Scientist: The target is bacterial serine O-acetyltransferase: MGKNCMIGTQVTVGGKSGHFEVPVIGDNVYLATGAKILGPIKIGNNVIVGANAVVIKDVPDNCVVAGIPAKIIKKN

The starting antibody Fv, numbered sequentially along its heavy (HC) and light (LC) chains, is: VH: EVQLLQSGAELVRPGALVKLSCKASGFSINDVFMHWVKQRPEQGLEWFGWIIAKYDFKIYDPKFQGKASITADTSSNTAYLQLSSLTSEDTAVYYCAGVDFEDDAVIYWGQGTSVTVSS VL: DVLMTQTPLSLPVSLGDQASISCRSSQSLKEYGDGIFLEWYLQKPGQSPKLLIYKGSNRASGVPDRFSGSGSGTDFTLKISRVEAEDLGVYYCFQTLHLPLTFGGGTKLEIK

The predicted pose of the binder on its target:
Amino acid sequence: MGKNCMIGTQVTVGGKSGHFEVPVIGDNVYLATGAKILGPIKIGNNVIVGANAVVIKDVPDNCVVAGIPAKIIKKN
Amino acid sequence: EVQLLQSGAELVRPGALVKLSCKASGFSINDVFMHWVKQRPEQGLEWFGWIIAKYDFKIYDPKFQGKASITADTSSNTAYLQLSSLTSEDTAVYYCAGVDFEDDAVIYWGQGTSVTVSS
Amino acid sequence: DVLMTQTPLSLPVSLGDQASISCRSSQSLKEYGDGIFLEWYLQKPGQSPKLLIYKGSNRASGVPDRFSGSGSGTDFTLKISRVEAEDLGVYYCFQTLHLPLTFGGGTKLEIK
């Protein structure tokens, strides 16, 4: 996990069952309450992960992911 | 053929336990978000849970916690729904639906399994 | 829970009519910008539901262009510009932003 990240309550960051691979999280990332980051994926820099979002794909820099399943949407 | 094939209709007594199956063909259950949806007779659709078989990760509607147990067996390419302590409120058609990881406009629906709880 | 309120509950039409179905959510389905987390499904008699519209306005593959979705925030509309017999059934809105995921109560499109 990179620098200046904020993590809400009940956040899950983990690899898949039976594996030791974990997500790689960049700098200035906000993980809102209940967010789930699953699998050996990369979260870029300056990312917001919305509440209860379920992220299973790589997230590029400078974006927002939200929803269930998570979709990439533009930052305002 | 690409499909989700659900197990046959169940007629069960109150207090019983039933396990329903949802078998994928033509794709892997590791490639979808597997939803479970309940539809009571002459009523609407009600989402109650989700499994990501690839990560053995489940999310339930709190109202169904303890009633429903969602599992998957990747070796048989099959998702399961177990319903316990059955009452007449559990009489419904139960659907599984797989949303593709790569394209969330691609959704596979099972044909539904009818569960009837009668004394 | 996010309550999804559909109106009307029943919509009798003649073939060829325009139909309009409303869905209102108790919380915004637009978060962190311009994302829209609403879908529309059609369930024909005796069948499983089928996706019609995703992300508020995008038609699923194979869905005729007479179907259109619009709205944002809390107010959403599905329109059918010219109803055909194959369009009859029950329409549901479905939100994918807030847990638990919730359907609307349904709108039955039926012949007058």
């Amino acid at each position: 996990m990179g620098k200046n990240c904020m993590i809400g309550t009940q956040v899950t960051v983990g690899g898949k069952s039976g594996h030791f691979e974990v997500p790689v999280i960049g700098d200035n990332v906000y993980l809102a309450t209940g967010a789930k980051i699953l699998g050996p994926i990369k979260i870029g820099n300056n990312v917001i992960v919305g509440a209860n979002a379920v992220v299973i794909k790589d997230v590029p820099d400078n974006c927002v992911v939200a929803g269930i399943p998570a979709k990439i949407i533009k930052k305002n | 053929e690409v499909q989700l094939l659900q197990s046959g209709a169940e007629l069960v007594r109150p207090g019983a336990l039933v396990k329903l199956s949802c078998k994928a063909s033509g794709f892997s259950i590791n490639d979808v978000f597997m939803h479970w949806v309940k539809q009571r007779p002459e009523q609407g659709l009600e989402w109650f849970g989700w499994i990501i078989a690839k990560y053995d990760f489940k999310i339930y509607d709190p109202k169904f916690q303890g009633k429903a147990s969602i599992t998957a067996d990747t070796s048989s390419n099959t998702a399961y729904l177990q319903l316990s302590s059955l009452t007449s409120e559990d009489t419904a058609v139960y659907y599984c639906a797989g949303v593709d990881f790569e394209d969330d406009a691609v959704i596979y629906w099972g044909q539904g399994t009818s569960v009837t709880v009668s004394s | 829970d996010v309550l999804m309120t559909q109106t009307p509950l029943s919509l009798p039409v003649s073939l060829g009519d325009q139909a309009s179905i409303s869905c209102r959510s108790s919380q915004s389905l637009k978060e962190y910008g311009d994302g829209i987390f609403l879908e529309w499904y059609l369930q024909k008699p005796g069948q499983s539901p089928k996706l019609l519209i995703y992300k508020g306005s995008n038609r699923a593959s194979g869905v005729p262009d007479r179907f259109s979705g619009s709205g944002s925030g809390t107010d959403f509309t599905l329109k059918i510009s010219r109803v055909e017999a194959e369009d009859l059934g029950v329409y549901y809105c479905f939100q994918t932003l807030h847990l638990p995921l919730t359907f609307g109560g349904g709108t039955k499109l039926e012949i007058k």

Colleague: Every structure and outcome here is a computed prediction, with no binding measurements behind it.

Scientist: Can a variant with LC Y32T and LC G35N out-bind the starting design?

Colleague: No, it is predicted to fall short. LC Y32 lies against target I48, G50, V64 and I73, while LC G35 grazes target I73. The variant cannot be placed reliably. Threonine may be too small for that hydrophobic patch, though the asparagine could also be responsible.

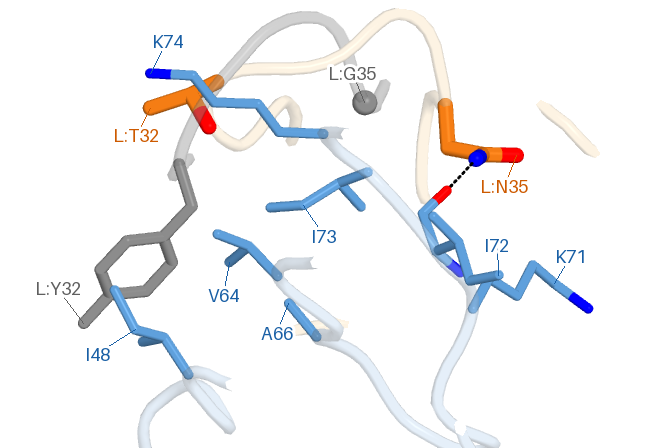
LC Y32T and LC G35N near target I48, V64 and I73, with old side chains gray, new ones orange and target residues blue. Each close-up shows one of several predicted models, with close polar atoms joined by dashes; the discussion ignores those that don't recur across predictions.

Scientist: Can HC Y55A with HC D104E be regarded as beneficial?

Colleague: No, the pair is predicted to be detrimental. HC Y55 covers target L38 and G39, and HC D104 forms a salt bridge with target K71. No dependable complex emerges, but alanine removes the ring, and the longer glutamate might misplace the charge.

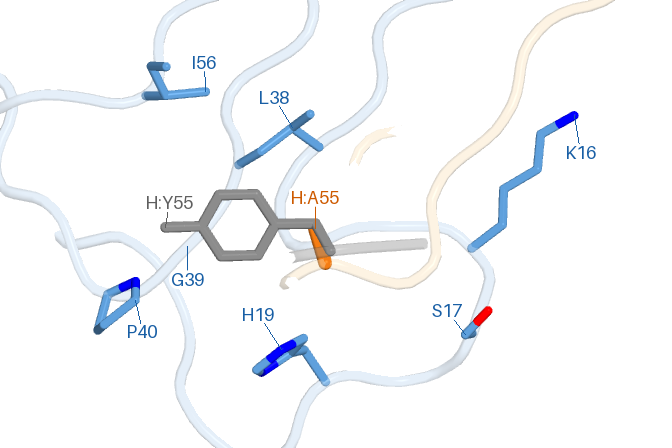
HC Y55A beside target L38, G39 and P40.

Scientist: Tell me whether HC W50R with LC Y32F affects binding.

Colleague: It seems to: predicted binding weakens, and the docking becomes uncertain. HC W50 rests on target I68, a nonpolar partner that probably suits arginine poorly. LC Y32F removes only a hydroxyl, but this trial cannot separate the two effects.

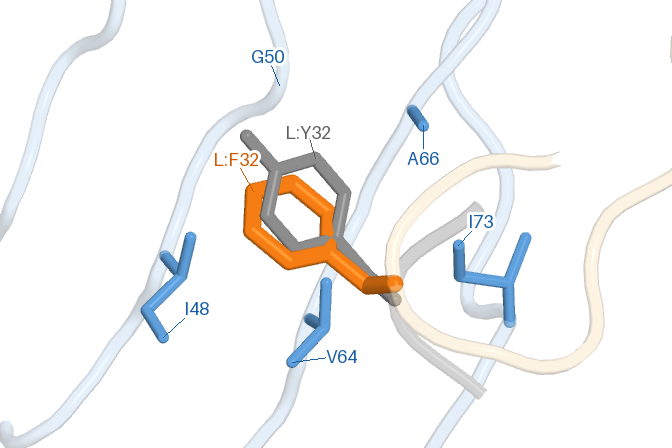
LC Y32F near target I48, G50, V64 and I73.

Scientist: True or false: the HC F33I variant binds less tightly than the starting design.

Colleague: False; it is predicted to bind more tightly and becomes the current lead. Phenylalanine touches target I56 and P69, whereas isoleucine meets I68 and P69. The smaller, branched side chain may let the interface resettle: HC F101 and E102 gain backbone hydrogen bonds to target K71, although HC W50 and LC L99 lose target I68.

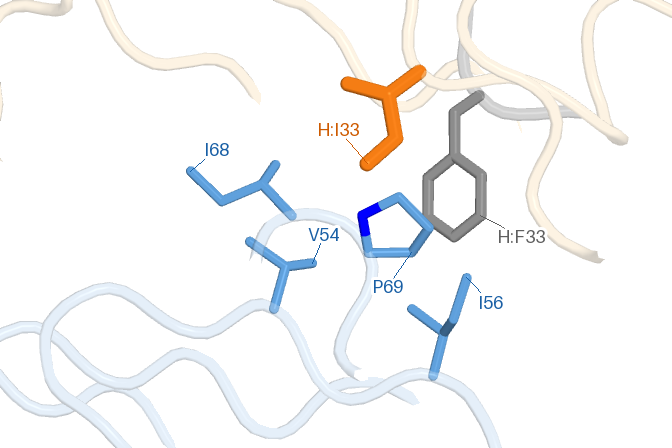
HC F33I among target V54, I56, I68 and P69.

Scientist: Does the LC L97D variant gain or lose affinity compared with the current lead?

Colleague: It loses a great deal of predicted affinity. LC L97 makes a backbone hydrogen bond to target N52, and the variant finds no convincing placement. Aspartate could make the same bond, so its charge or a changed loop shape may be the problem.

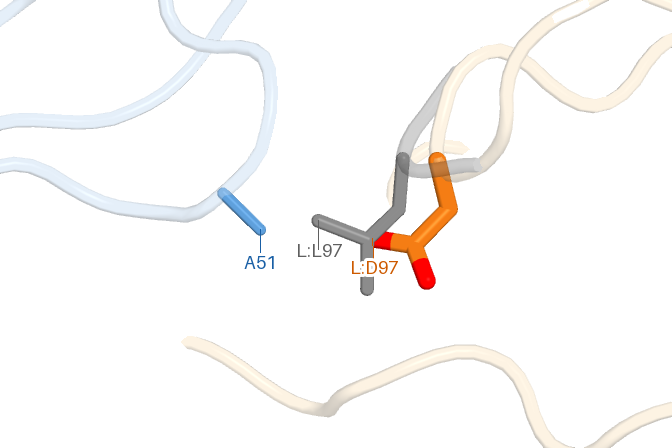
LC L97D near target A51.

Scientist: Indicate whether HC F101L with HC V106K raises, lowers or preserves binding.

Colleague: It roughly preserves modelled binding, so the current lead stays. Leucine keeps the packing on target I56 and the backbone bond to K71, and adds P69, suggesting that a ring is unnecessary here. HC 106 makes no lasting contact as valine or lysine.

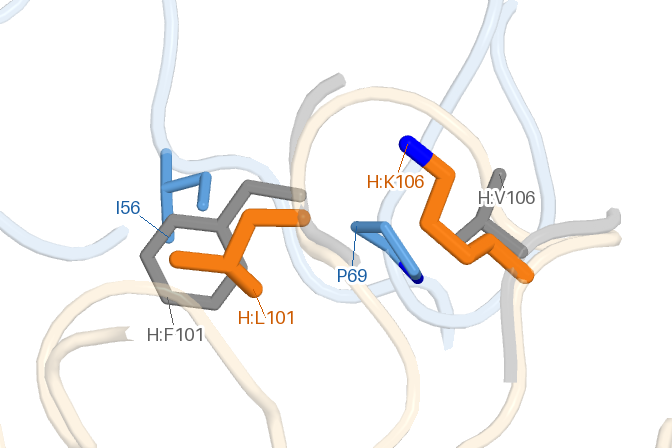
HC F101L and HC V106K, with target I56 and P69.

Scientist: Can the HC K54E variant out-bind the current lead?

Colleague: No, it ties in the prediction and is not kept. Lysine has no steady partner, while glutamate forms a salt bridge with target K16. Perhaps the cost of shedding water offsets the attraction.

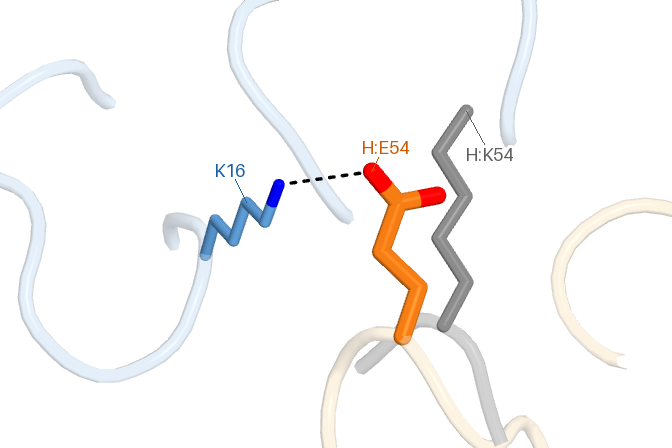
HC K54E beside target K16.

Scientist: Is HC Y55F with LC L101D beneficial for engaging the target?

Colleague: No, it is predicted to be strongly detrimental, leaving no trustworthy arrangement. In the current lead, HC Y55 covers target L38 and G39, and LC L101 brushes target I68. Phenylalanine retains the ring, so a charge beside that isoleucine is the likelier, though unproven, cause.

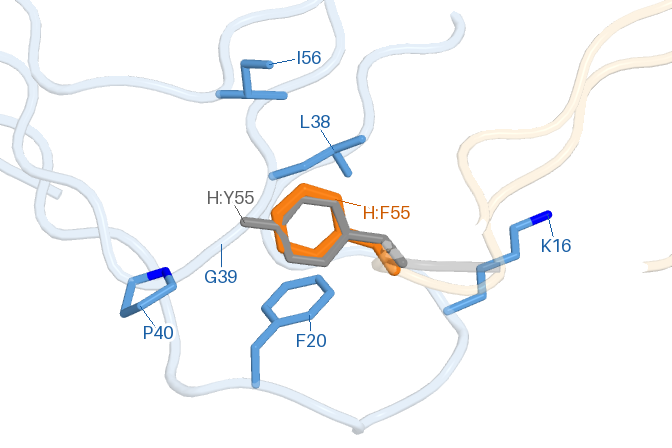
HC Y55F near target F20, L38 and G39.

Scientist: Tell me whether HC F101K with LC T96W affects binding.

Colleague: It appears to: computed binding weakens. HC F101 sits on target I56, and LC T96 just reaches target I68. Lysine may suit the nonpolar surface poorly, or tryptophan may crowd it; the variant's structure is too uncertain to tell.

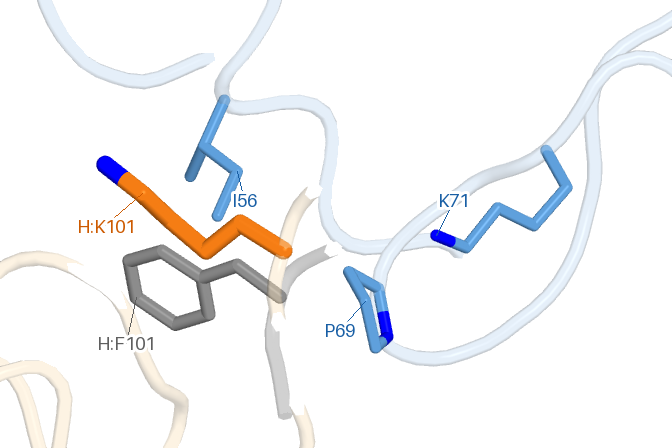
HC F101K near target I56, P69 and K71.

Scientist: True or false: with HC F57E and LC Y32F, the antibody binds less tightly than the current lead.

Colleague: False; tighter binding is predicted, and both substitutions carry forward. HC 57 gives up target T12 but keeps K36 and L38, now pairing its negative charge with that lysine. LC F32 retains target I48 and V64 and adds Y30, consistent with a hydrophobic patch that needs no hydroxyl. Either change could supply the gain.

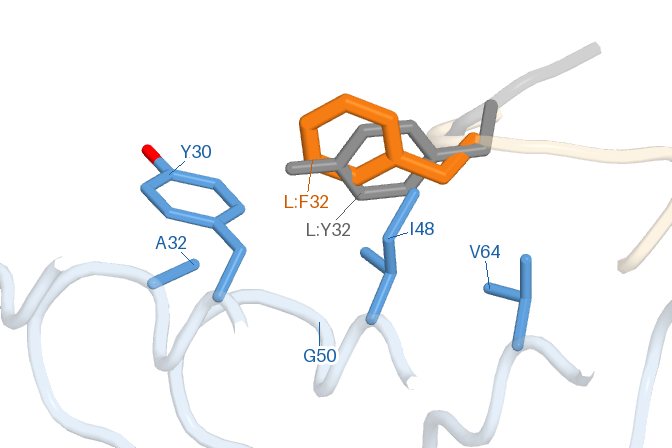
LC Y32F among target Y30, I48 and V64.

Scientist: Explain whether a variant with HC I33F and HC K54M gains or loses affinity.

Colleague: It loses predicted affinity. The restored phenylalanine contacts target V54 as well as I68 and P69, and methionine loses the lysine's faint touch on target F20. Those contacts don't explain the loss, though it agrees with the earlier preference for isoleucine at HC 33.

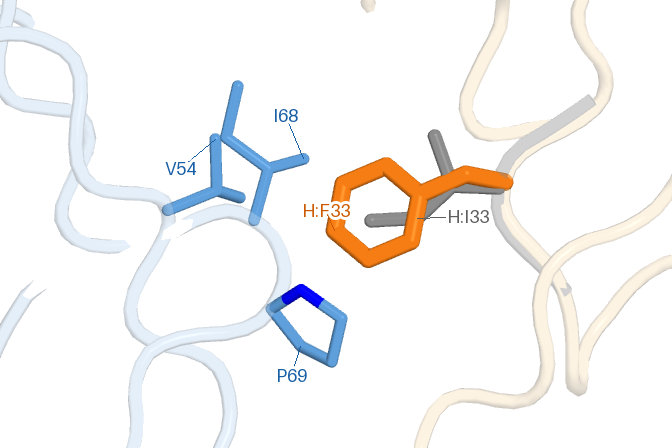
HC I33F beside target V54, I68 and P69.

Scientist: Does HC F101D with LC T96L raise, lower or preserve binding?

Colleague: It lowers modelled binding, despite similar contacts. HC D101 still meets target I56 and bonds to K71 through the backbone, and LC 96 still skims target I68. Holding a carboxylate against a hydrophobic side chain may be costly, but the leucine could contribute too.

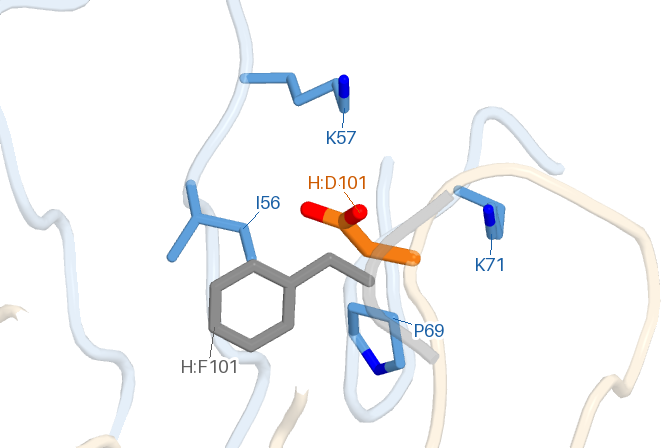
HC F101D near target I56, K57, P69 and K71.

Scientist: Can the HC V99T variant out-bind the current lead?

Colleague: Yes, it is predicted to, and it takes over. Valine hardly reaches target I68 and P69, while threonine settles against P69 and HC D104 loses its contact there. Threonine is similar in size but more polar, so a subtle change in fit seems plausible; no new hydrogen bond to the target appears.

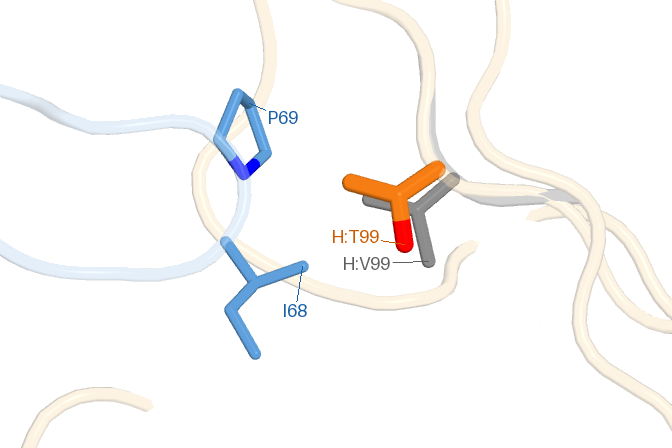
HC V99T beside target I68 and P69.

Scientist: Can HC V106I with LC G33V be regarded as beneficial?

Colleague: Yes, the pair is predicted to help, and both are kept. LC G33 has no steady contact, but valine reaches target I73 and K74. Nearby, LC E31 gains target A51 and LC I36 gains target I73, while LC F37 loses target G67. HC 106 remains without a partner, so the added nonpolar surface at LC 33 is the likelier explanation, although it is not tested alone.

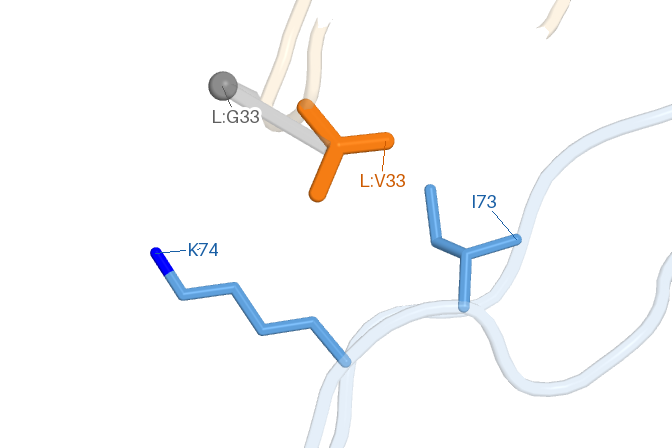
LC G33V beside target I73 and K74.

Scientist: Tell me whether HC E102G with LC L99W affects binding.

Colleague: It seems to: predicted binding weakens sharply. Glycine keeps the backbone bond to target K71 but loses the salt bridge to K57. Tryptophan touches target N52 as leucine does, yet LC E31, F32 and I36 lose target A51, Y30 and I73, respectively. Both the missing charge and the added bulk may matter.

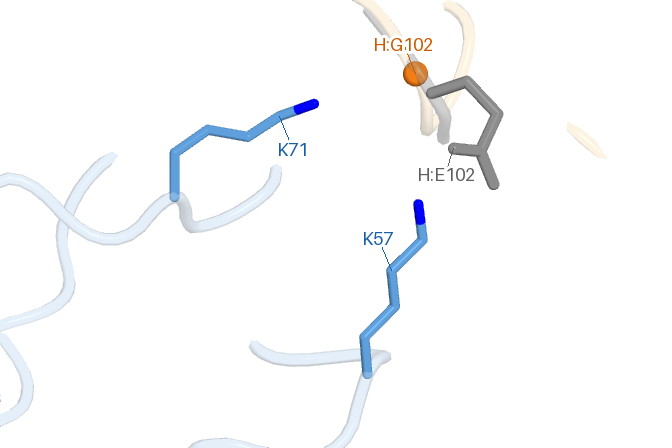
HC E102G near target K57 and K71.

Scientist: Which design is best overall?

Colleague: The one carrying HC F33I, F57E, V99T and V106I with LC Y32F and G33V. It is predicted to bind far better than the start, with moderate confidence in its interface: VH: EVQLLQSGAELVRPGALVKLSCKASGFSINDVIMHWVKQRPEQGLEWFGWIIAKYDEKIYDPKFQGKASITADTSSNTAYLQLSSLTSEDTAVYYCAGTDFEDDAIIYWGQGTSVTVSS VL: DVLMTQTPLSLPVSLGDQASISCRSSQSLKEFVDGIFLEWYLQKPGQSPKLLIYKGSNRASGVPDRFSGSGSGTDFTLKISRVEAEDLGVYYCFQTLHLPLTFGGGTKLEIK

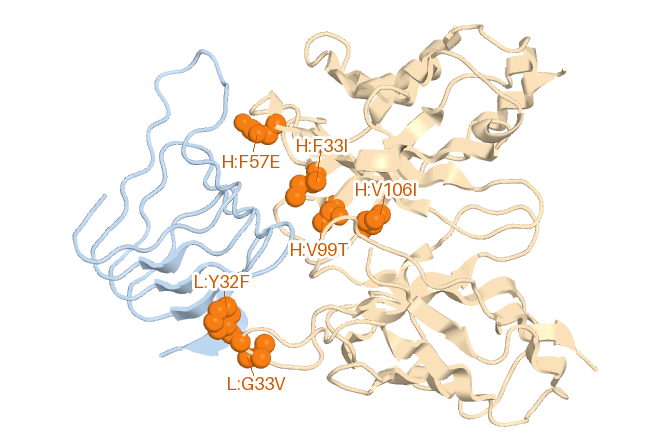
The final complex, with the target pale blue, the binder pale orange and side chains that differ from the start as orange spheres.

Scientist: What does this target want from a binder?

Colleague: The predictions favor hydrophobic packing supported by acidic partners for target lysines. Compact, branched HC I33 and T99 against target P69 have the clearest support, since each helps as a single substitution. The best design also puts a ring at LC 32 against target Y30, I48 and V64, a valine at LC 33 against target I73, a ring at HC 55 over target L38, and a nonpolar side chain at HC 101 on target I56. HC E57 and E102 pair with target K36 and K57, although a new salt bridge does not guarantee improvement.

The predictions disfavor aspartate at LC 97. Less certainly, because the evidence comes from paired substitutions, they argue against charges at HC 101, HC 50 or LC 101, tryptophan at LC 96 or LC 99, and removing the rings at LC 32 and HC 55 or the acid at HC 102.